User: How does this 69-residue minibinder sit on its target, a bacterial selenocysteine-containing oxidoreductase?

Target: MERRLFFLINMAQRKMFRYVDSACEAELGFSVTQVAALLFIARHEGGLQKDLGAALALNKPAVTGLCGRMEQNGLIERRPCEQDGRASRLYLTPQGKAVLPRVMPLLTRMNASLAADFSDEELDVVVRFLNKVMDNFA

Starting binder: MTEEELAEKIASERKRERKTVNRMFDKRYERRVAAGIGSSEESKRPFYEVRDFVIWVQNNLIANRLENQ

Co-folded model of the target and the binder:
Amino acid sequence: MERRLFFLINMAQRKMFRYVDSACEAELGFSVTQVAALLFIARHEGGLQKDLGAALALNKPAVTGLCGRMEQNGLIERRPCEQDGRASRLYLTPQGKAVLPRVMPLLTRMNASLAADFSDEELDVVVRFLNKVMDNFA
Amino acid sequence: MTEEELAEKIASERKRERKTVNRMFDKRYERRVAAGIGSSEESKRPFYEVRDFVIWVQNNLIANRLENQ
């Protein structure tokens, strides 16, 4: 049995990110990064594109490309900032808003799939362990 | 750069950047973290709020960038 917990945690995290990204693409039609951006914009509608970049730790070319793809996919609309015409404000389209209620149920179903082979008591131990890891390295 | 140095850089950048996300969401984050561990119902959810999901994605984007330099 593999007991190198750092290795297992790192490998599990990488596989989970790809798994969630694939599910987002398959069920929603968008990458996991676009979904995260959509959720952020929903909480900060009318906010600046640079603030989305800060929230995802993306540089200006990367966040500009992300927003362009989201606009091309019909999820958002970019409008010039009134105070600085070089800045853009981000708004959800009706299509983008329609995606929002589908996101958390998808994540809940994926989590339930991971947990299906374990008892509540076993999962409580796993949660306690993972919280300890996060608290120790916060 | 060694693997240890890369891991330290990733951890440092993740810690710094999630503070930005926490400020952009609201003070309710602090109250929920203090209260939200220990409920069986809450422990079955993958994320408590949008903020946690955004941080999770940010963590992965940081690691991907630094690993591919």
């Amino acid at each position: 049995m593999e007991r190198r917990l750092f290795f297992l945690i790192n490998m599990a995290q990488r596989k989970m990110f790809r798994y969630v990204d694939s599910a987002c693409e398959a069920e929603l039609g968008f990458s996991v990064t676009q979904v995260a951006a959509l959720l952020f914009i929903a909480r900060h509608e009318g906010g600046l594109q640079k603030d989305l970049g800060a929230a995802l730790a993306l540089n200006k070319p990367a966040v500009t490309g992300l927003c362009g793809r989201m606009e091309q996919n019909g999820l958002i609309e970019r409008r010039p900032c009134e105070q600085d015409g070089r800045a853009s404000r981000l708004y959800l389209t009706p299509q983008g808003k329609a995606v929002l209620p589908r996101v958390m149920p998808l994540l809940t179903r994926m989590n339930a799939s991971l947990a299906a082979d374990f008892s509540d008591e076993e999962l409580d131990v796993v949660v306690r362990f993972l919280n300890k890891v996060m608290d120790n390295f916060a | 750069m060694t693997e240890e140095e890369l891991a330290e850089k990733i951890a440092s950048e993740r810690k710094r950047e999630r503070k930005t996300v926490n400020r952009m969401f609201d003070k309710r984050y602090e109250r929920r973290v203090a209260a939200g561990i220990g409920s069986s119902e809450e422990s079955k959810r993958p994320f408590y709020e949008v903020r946690d999901f955004v941080i999770w994605v940010q963590n992965n984007l940081i690691a991907n960038r630094l690993e591919n330099q």

Reply: Its first helix lays Met24 and Phe25 against target Phe40. Its second sets Val50 against target Leu39, and Trp56 against target Met16, Phe17 and Val20. All structures, gains, losses and ties here are computed, not measured.

User: Does Met24→Ala/Ile37→Leu/Val50→Trp weaken or strengthen the grip? Met24 touches target Phe40, Asp51 and Ala55; Val50 meets target Leu39 and Arg43; loop residue Ile37 has no steady partner.

Reply: It greatly weakens the predicted grip, leaving no reliable pose. Alanine may leave a gap, or tryptophan may crowd the interface.

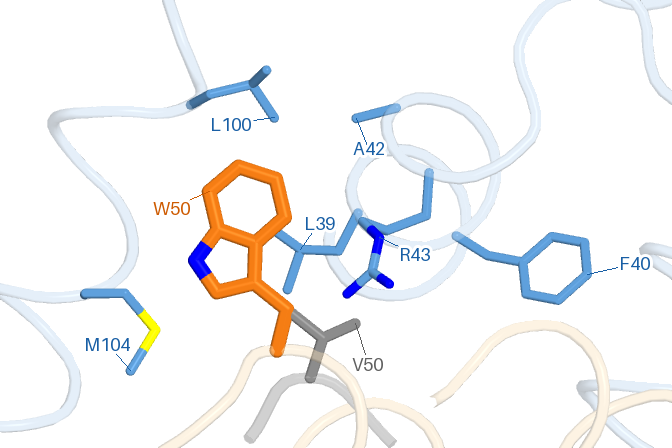
Val50→Trp near target Leu39 and Arg43, with the old side chain gray, the new orange and target residues blue. Dashes in these pictures mark polar contacts in a single prediction; only those that persist from model to model count as bonds in the text.

User: What does Ile37→Asn/Val54→Met/Gln58→Val do to affinity? On the second helix, Val54 touches target Ala55, and Gln58 hydrogen-bonds to that alanine's backbone.

Reply: Predicted affinity drops sharply. Met54 reaches target Ala36, Phe40 and Leu56, but valine's side chain cannot hydrogen-bond. Losing that bond need not be the cause, since methionine's bulk could also hurt.

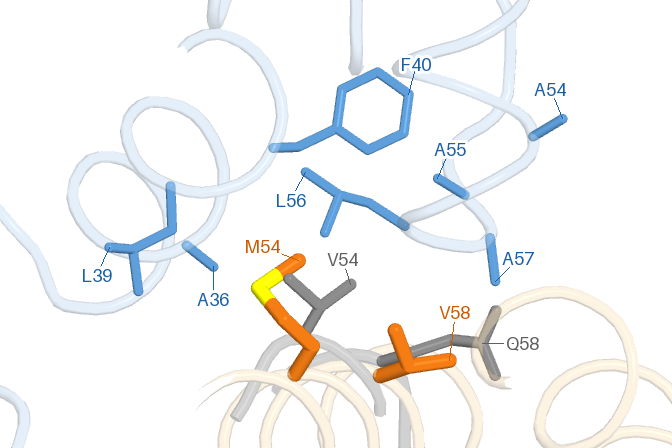
Val54→Met/Gln58→Val near target Phe40, Ala55 and Leu56.

User: Would Glu17→Trp/Val21→Met/Val50→Ile compromise the hold? The original residues touch target Ala57, Ala55 and Leu39, respectively.

Reply: Yes, severely, in the prediction. No clear placement emerges. All three side chains grow, so crowding is plausible.

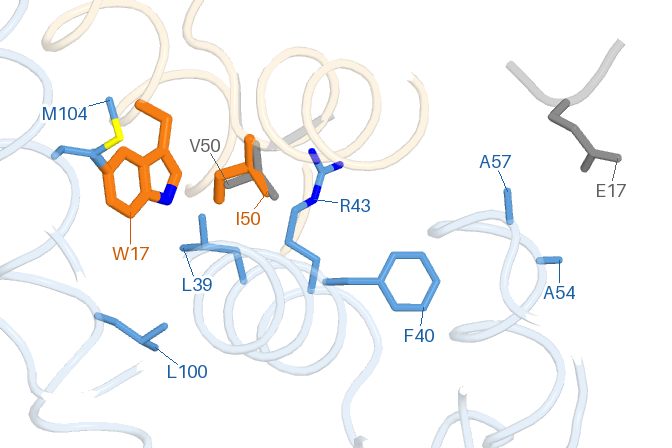
Val50→Ile/Glu17→Trp near target Leu39, Arg43 and Ala57.

User: Could Met24→Thr/Ile37→Tyr/Val50→Leu tighten the hold? It revisits the loop and the contacts with target Phe40 and Leu39.

Reply: No, the modelled hold is far looser and the pose uncertain. Short, polar threonine may replace methionine poorly, though its effect is not isolated.

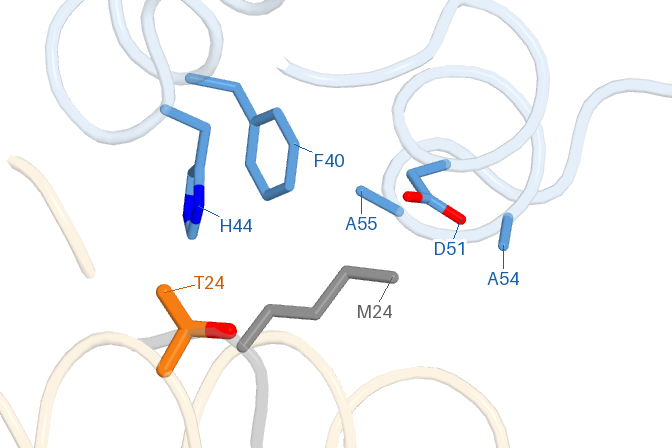
Met24→Thr near target Phe40, Asp51 and Ala55.

User: How does Phe53→Leu/Gln58→Gly compare with the incumbent? Phe53, on the second helix, contacts target Val32, Val35, Ala36, Leu39 and Leu107; Gln58 bonds to target Ala55.

Reply: It has higher predicted affinity and becomes the incumbent. Leu53 keeps only target Leu107 and Gly58 loses the bond, but binder Arg28, Val54 and Val57 gain contacts with target His44, Phe40 and Leu56, respectively. Less bulk may let the helices settle better.

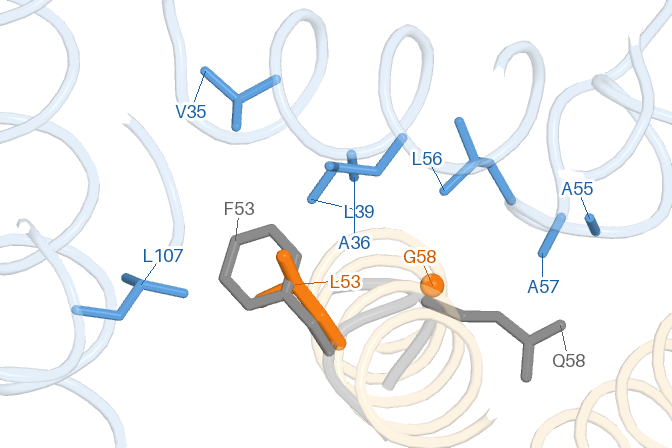
Phe53→Leu/Gln58→Gly near target Leu39, Ala55 and Leu107.

User: Does Glu49→Trp/Asn60→Leu strengthen or weaken the grip? On the second helix, Glu49 grazes target Met104, while Asn60 hydrogen-bonds to target Gln13.

Reply: It weakens the computed grip greatly. Trp49 lies against target Met104, Leu107 and Asn111, while Leu60 touches only target Phe17. Added packing apparently fails to repay the lost hydrogen bond.

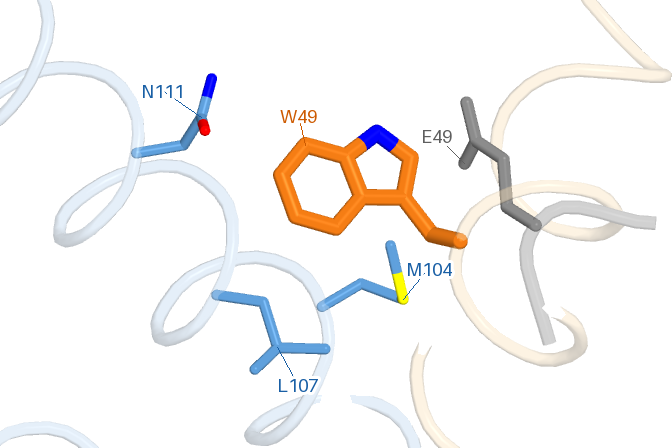
Glu49→Trp near target Met104, Leu107 and Asn111.

User: What does Lys27→Glu/Arg28→Glu/Gly58→Gln do to affinity? On the first helix, Lys27 lacks a steady partner and Arg28 contacts target His44 and Glu45. Gly58 brushes target Leu56 and Ala57.

Reply: It raises predicted affinity, and all three mutations carry forward. Glu28 meets target Arg43 and His44, and Gln58 regains its bond to target Ala55. Negative charge beside the arginine may help, as may the restored bond.

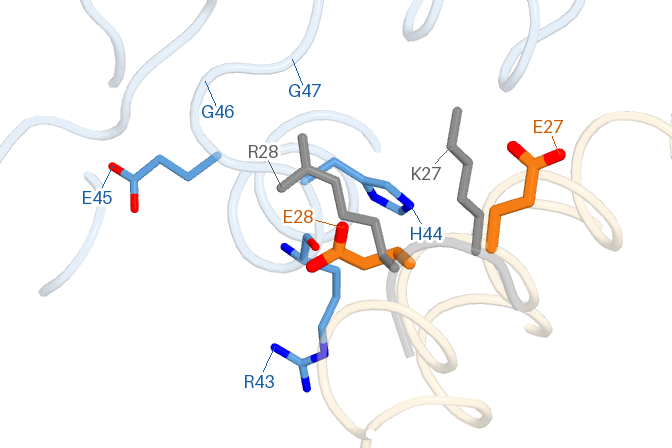
Arg28→Glu/Lys27→Glu near target Arg43, His44 and Glu45.

User: Would Lys15→Asn/Met24→Phe/Trp56→His compromise the hold? Lys15 skims target Ala138, Met24 meets target Phe40, and Trp56 covers target Met16, Phe17 and Val20.

Reply: Yes, the expected hold loosens. Phe24 adds contact with target Ala54, but His56 only grazes target Gln13 and Phe17. Uncovering that hydrophobic patch probably costs more than phenylalanine offers.

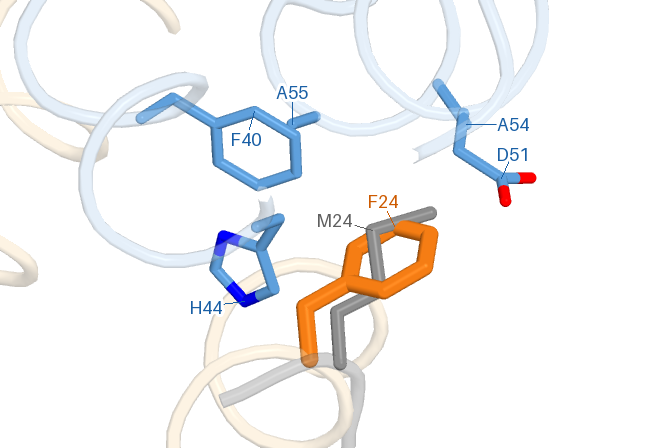
Met24→Phe near target Phe40, His44 and Ala54.

User: Could Glu17→His/Met24→Leu/Gln58→Gly tighten the hold? The current residues touch target Ala57, Phe40 and Ala55, respectively.

Reply: No, the predicted hold stays similar, and the incumbent remains. Leu24 still meets target Phe40. His17 hydrogen-bonds to the backbone of target Ala55, perhaps compensating for Gln58.

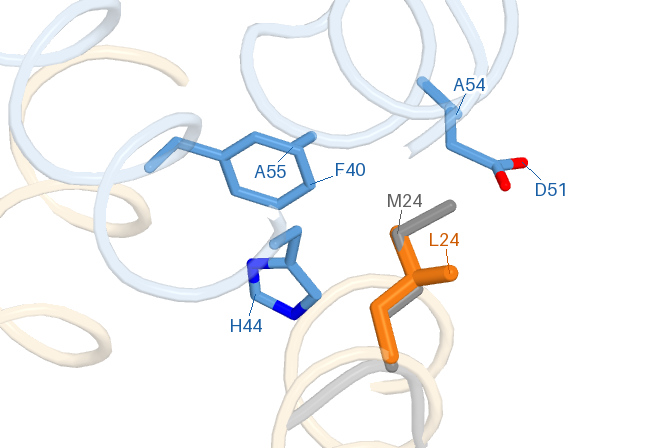
Met24→Leu near target Phe40 and Asp51.

User: How does Phe25→Pro/Trp56→Ile compare? Phe25 rests against target Phe40, Arg43 and His44, and Trp56 covers the patch around target Phe17.

Reply: It falls far short in predicted affinity, with no dependable pose. Proline may disrupt the first helix, and both aromatic rings are gone.

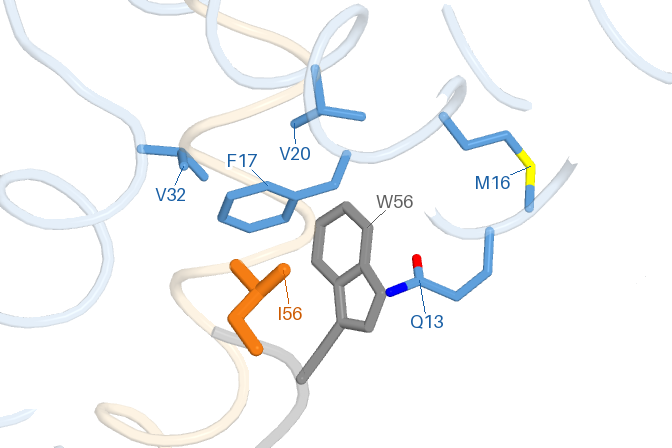
Trp56→Ile, overlaid on the earlier design's pose, near target Met16, Phe17 and Val20.

User: Does Met24→Gln/Phe25→Leu/Arg32→Leu weaken or strengthen the grip? The first two touch target Phe40; Arg32 sits near the likewise positive target Arg43.

Reply: The modelled grip is much weaker and the placement unresolved. Poorer hydrophobic packing may outweigh any relief from charge repulsion.

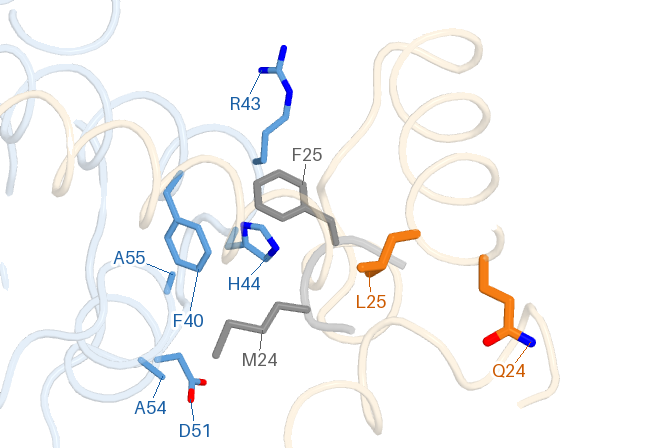
Met24→Gln/Phe25→Leu, overlaid on the earlier design's pose, near target Phe40 and His44.

User: What does Glu17→Asp/Asn60→Gln do to affinity? Glu17 touches target Ala57; Asn60 contacts target Gln13 and Phe17.

Reply: Predicted affinity is essentially unchanged, so neither mutation is kept. Asp17 only brushes target Ala57, while Gln60 retains both hydrogen bond and packing, suggesting either amide serves.

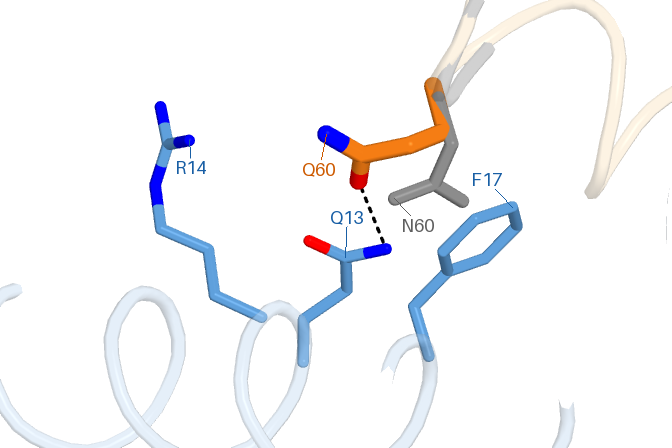
Asn60→Gln near target Gln13 and Phe17.

User: Would Lys44→Arg/Pro46→Leu/Phe47→His compromise the hold? On the second helix, Lys44 has no steady partner, Pro46 grazes target Arg43, and Phe47 leans on it.

Reply: Unlikely; the predicted hold tightens, making this the incumbent. Leu46 reaches target Met104, His47 hydrogen-bonds to target Arg43, and Arg44 stays unengaged. Either new contact could help, as could removing a helical proline; this step cannot separate them.

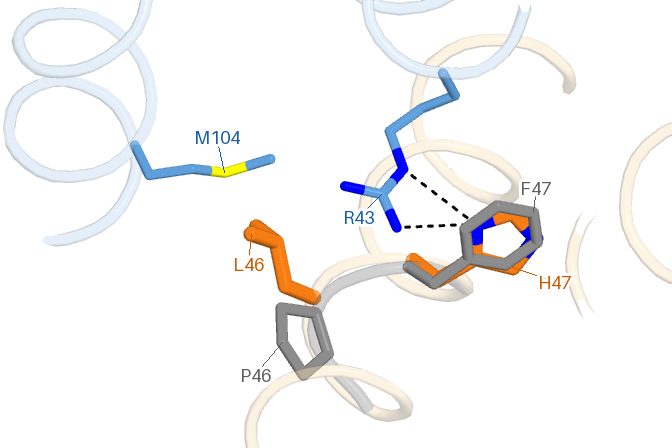
Phe47→His/Pro46→Leu near target Arg43 and Met104.

User: Could Lys15→Phe/Phe25→Ala/Glu28→Lys tighten the hold? Lys15 skims target Ala138; Phe25 and Glu28 both meet target Arg43 and His44.

Reply: No, the computed hold is far looser, without a settled pose. Alanine probably leaves a cavity, and lysine may repel target Arg43.

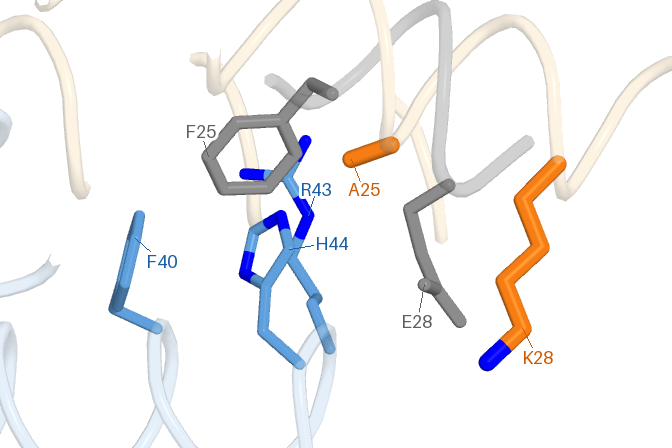
Phe25→Ala/Glu28→Lys near target Phe40, Arg43 and His44.

User: How does Val54→Tyr/Asn60→Glu/Glu67→Asp compare with the incumbent? Val54 touches target Ala55, Asn60 bonds to target Gln13, and Glu67 forms a salt bridge with target Arg14.

Reply: Its predicted affinity is far lower and its placement unclear. Tyrosine may be too bulky, echoing methionine at 54, though the other mutations could disturb polar contacts.

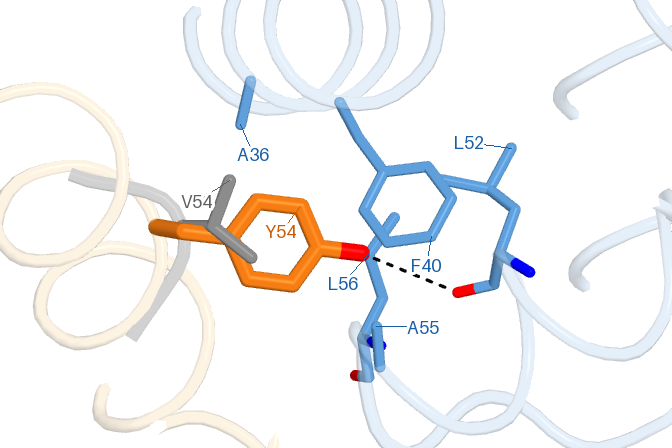
Val54→Tyr near target Ala36, Phe40 and Ala55.

User: Does Met24→Asn/Phe25→Trp/Gln58→Tyr strengthen or weaken the grip? Met24 and Phe25 share target Phe40, and Gln58 bonds to target Ala55.

Reply: It greatly weakens the expected grip, and no trustworthy pose remains. Polar asparagine may suit that surface poorly, and the larger rings may not fit.

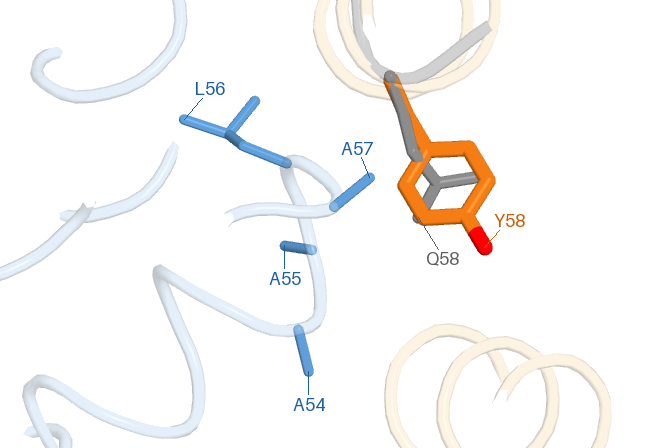
Gln58→Tyr near target Ala55, Leu56 and Ala57.

User: What does Phe25→Gln/Glu49→Gly do to affinity? Phe25 lies against target Phe40, while Glu49 just reaches target Met104.

Reply: It reduces predicted affinity steeply, leaving the pose undefined. Losing the ring is a likely cause, although glycine could also destabilize the second helix.

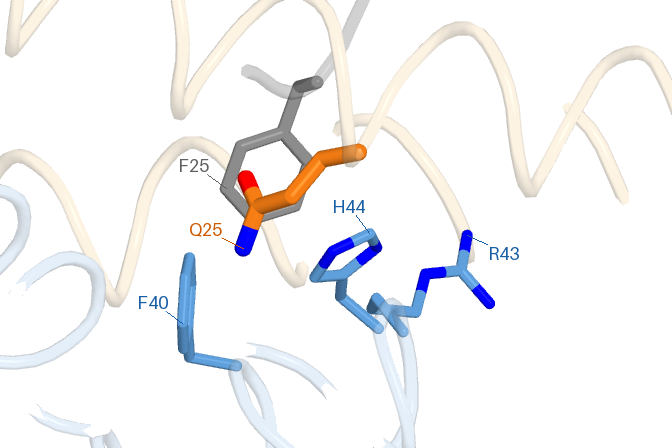
Phe25→Gln near target Phe40, Arg43 and His44.

User: Would Glu17→Ile/Met24→Leu/Asn60→Met compromise the hold? The current residues contact target Ala57, Phe40 and Gln13, respectively.

Reply: Yes, a large loss is predicted. Those partners remain, but Met60 lacks the hydrogen bond, and binder Leu46 loses target Met104. Since Leu24 appeared in a neutral step, suspicion falls more on Met60 or Ile17.

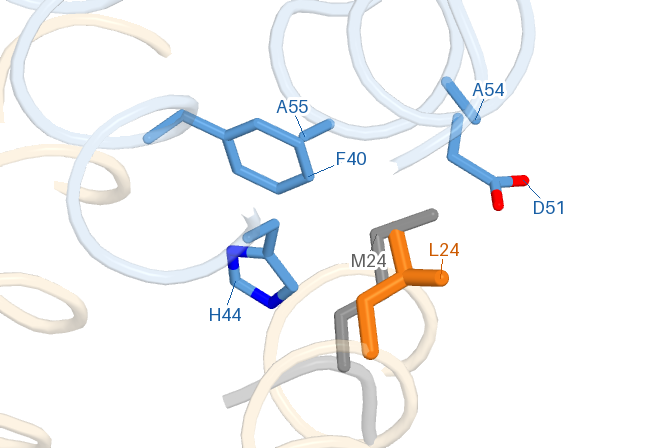
Met24→Leu near target Phe40, His44 and Asp51.

User: Could Lys15→Leu/Arg18→Glu/Val50→Leu tighten the hold? Lys15 and Arg18 graze target Ala138; Val50 meets target Leu39 and Arg43.

Reply: No, the modelled hold is looser. Leu15 and Glu18 have no steady partners, while Leu50 keeps both of valine's. These contacts do not clearly explain the decline.

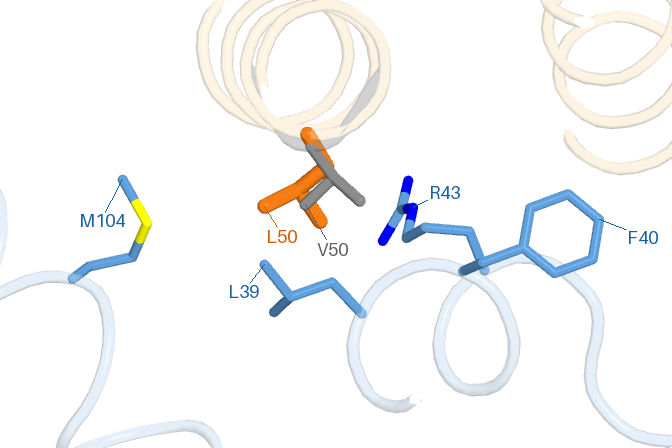
Val50→Leu near target Leu39 and Arg43.

User: Which design is best overall?

Reply: The incumbent carrying Lys27→Glu/Arg28→Glu/Lys44→Arg/Pro46→Leu/Phe47→His/Phe53→Leu, which is predicted to bind far better than the start.

Final binder: MTEEELAEKIASERKRERKTVNRMFDEEYERRVAAGIGSSEESRRLHYEVRDLVIWVQNNLIANRLENQ

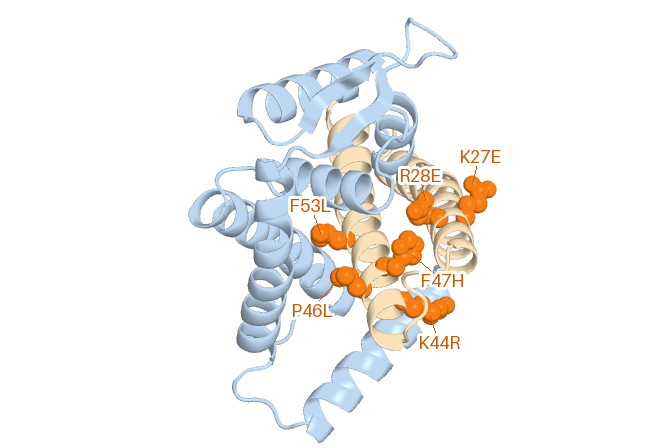
The final complex, with the target pale blue, the binder pale orange and side chains differing from the start as orange spheres.

User: What does this target want from a binder?

Reply: Mutations always come in groups here, so individual preferences are inferences. The predictions favor keeping aromatic Phe25 against target Phe40, a sizeable hydrophobic residue beside it at 24, and Trp56 over target Met16, Phe17 and Val20. They favor compact side chains between those anchors: valine at binder positions 50 and 54, and leucine at 53. Leu46 extends the packing to target Met104.

For polar contacts, they favor an amide at binder position 60 for target Gln13, and Glu28 and His47 around target Arg43. The hydrogen bond from binder Gln58 appears dispensable.

They argue against replacing either aromatic anchor, putting small or polar residues at 24, enlarging 50 or 54, or making 60 hydrophobic.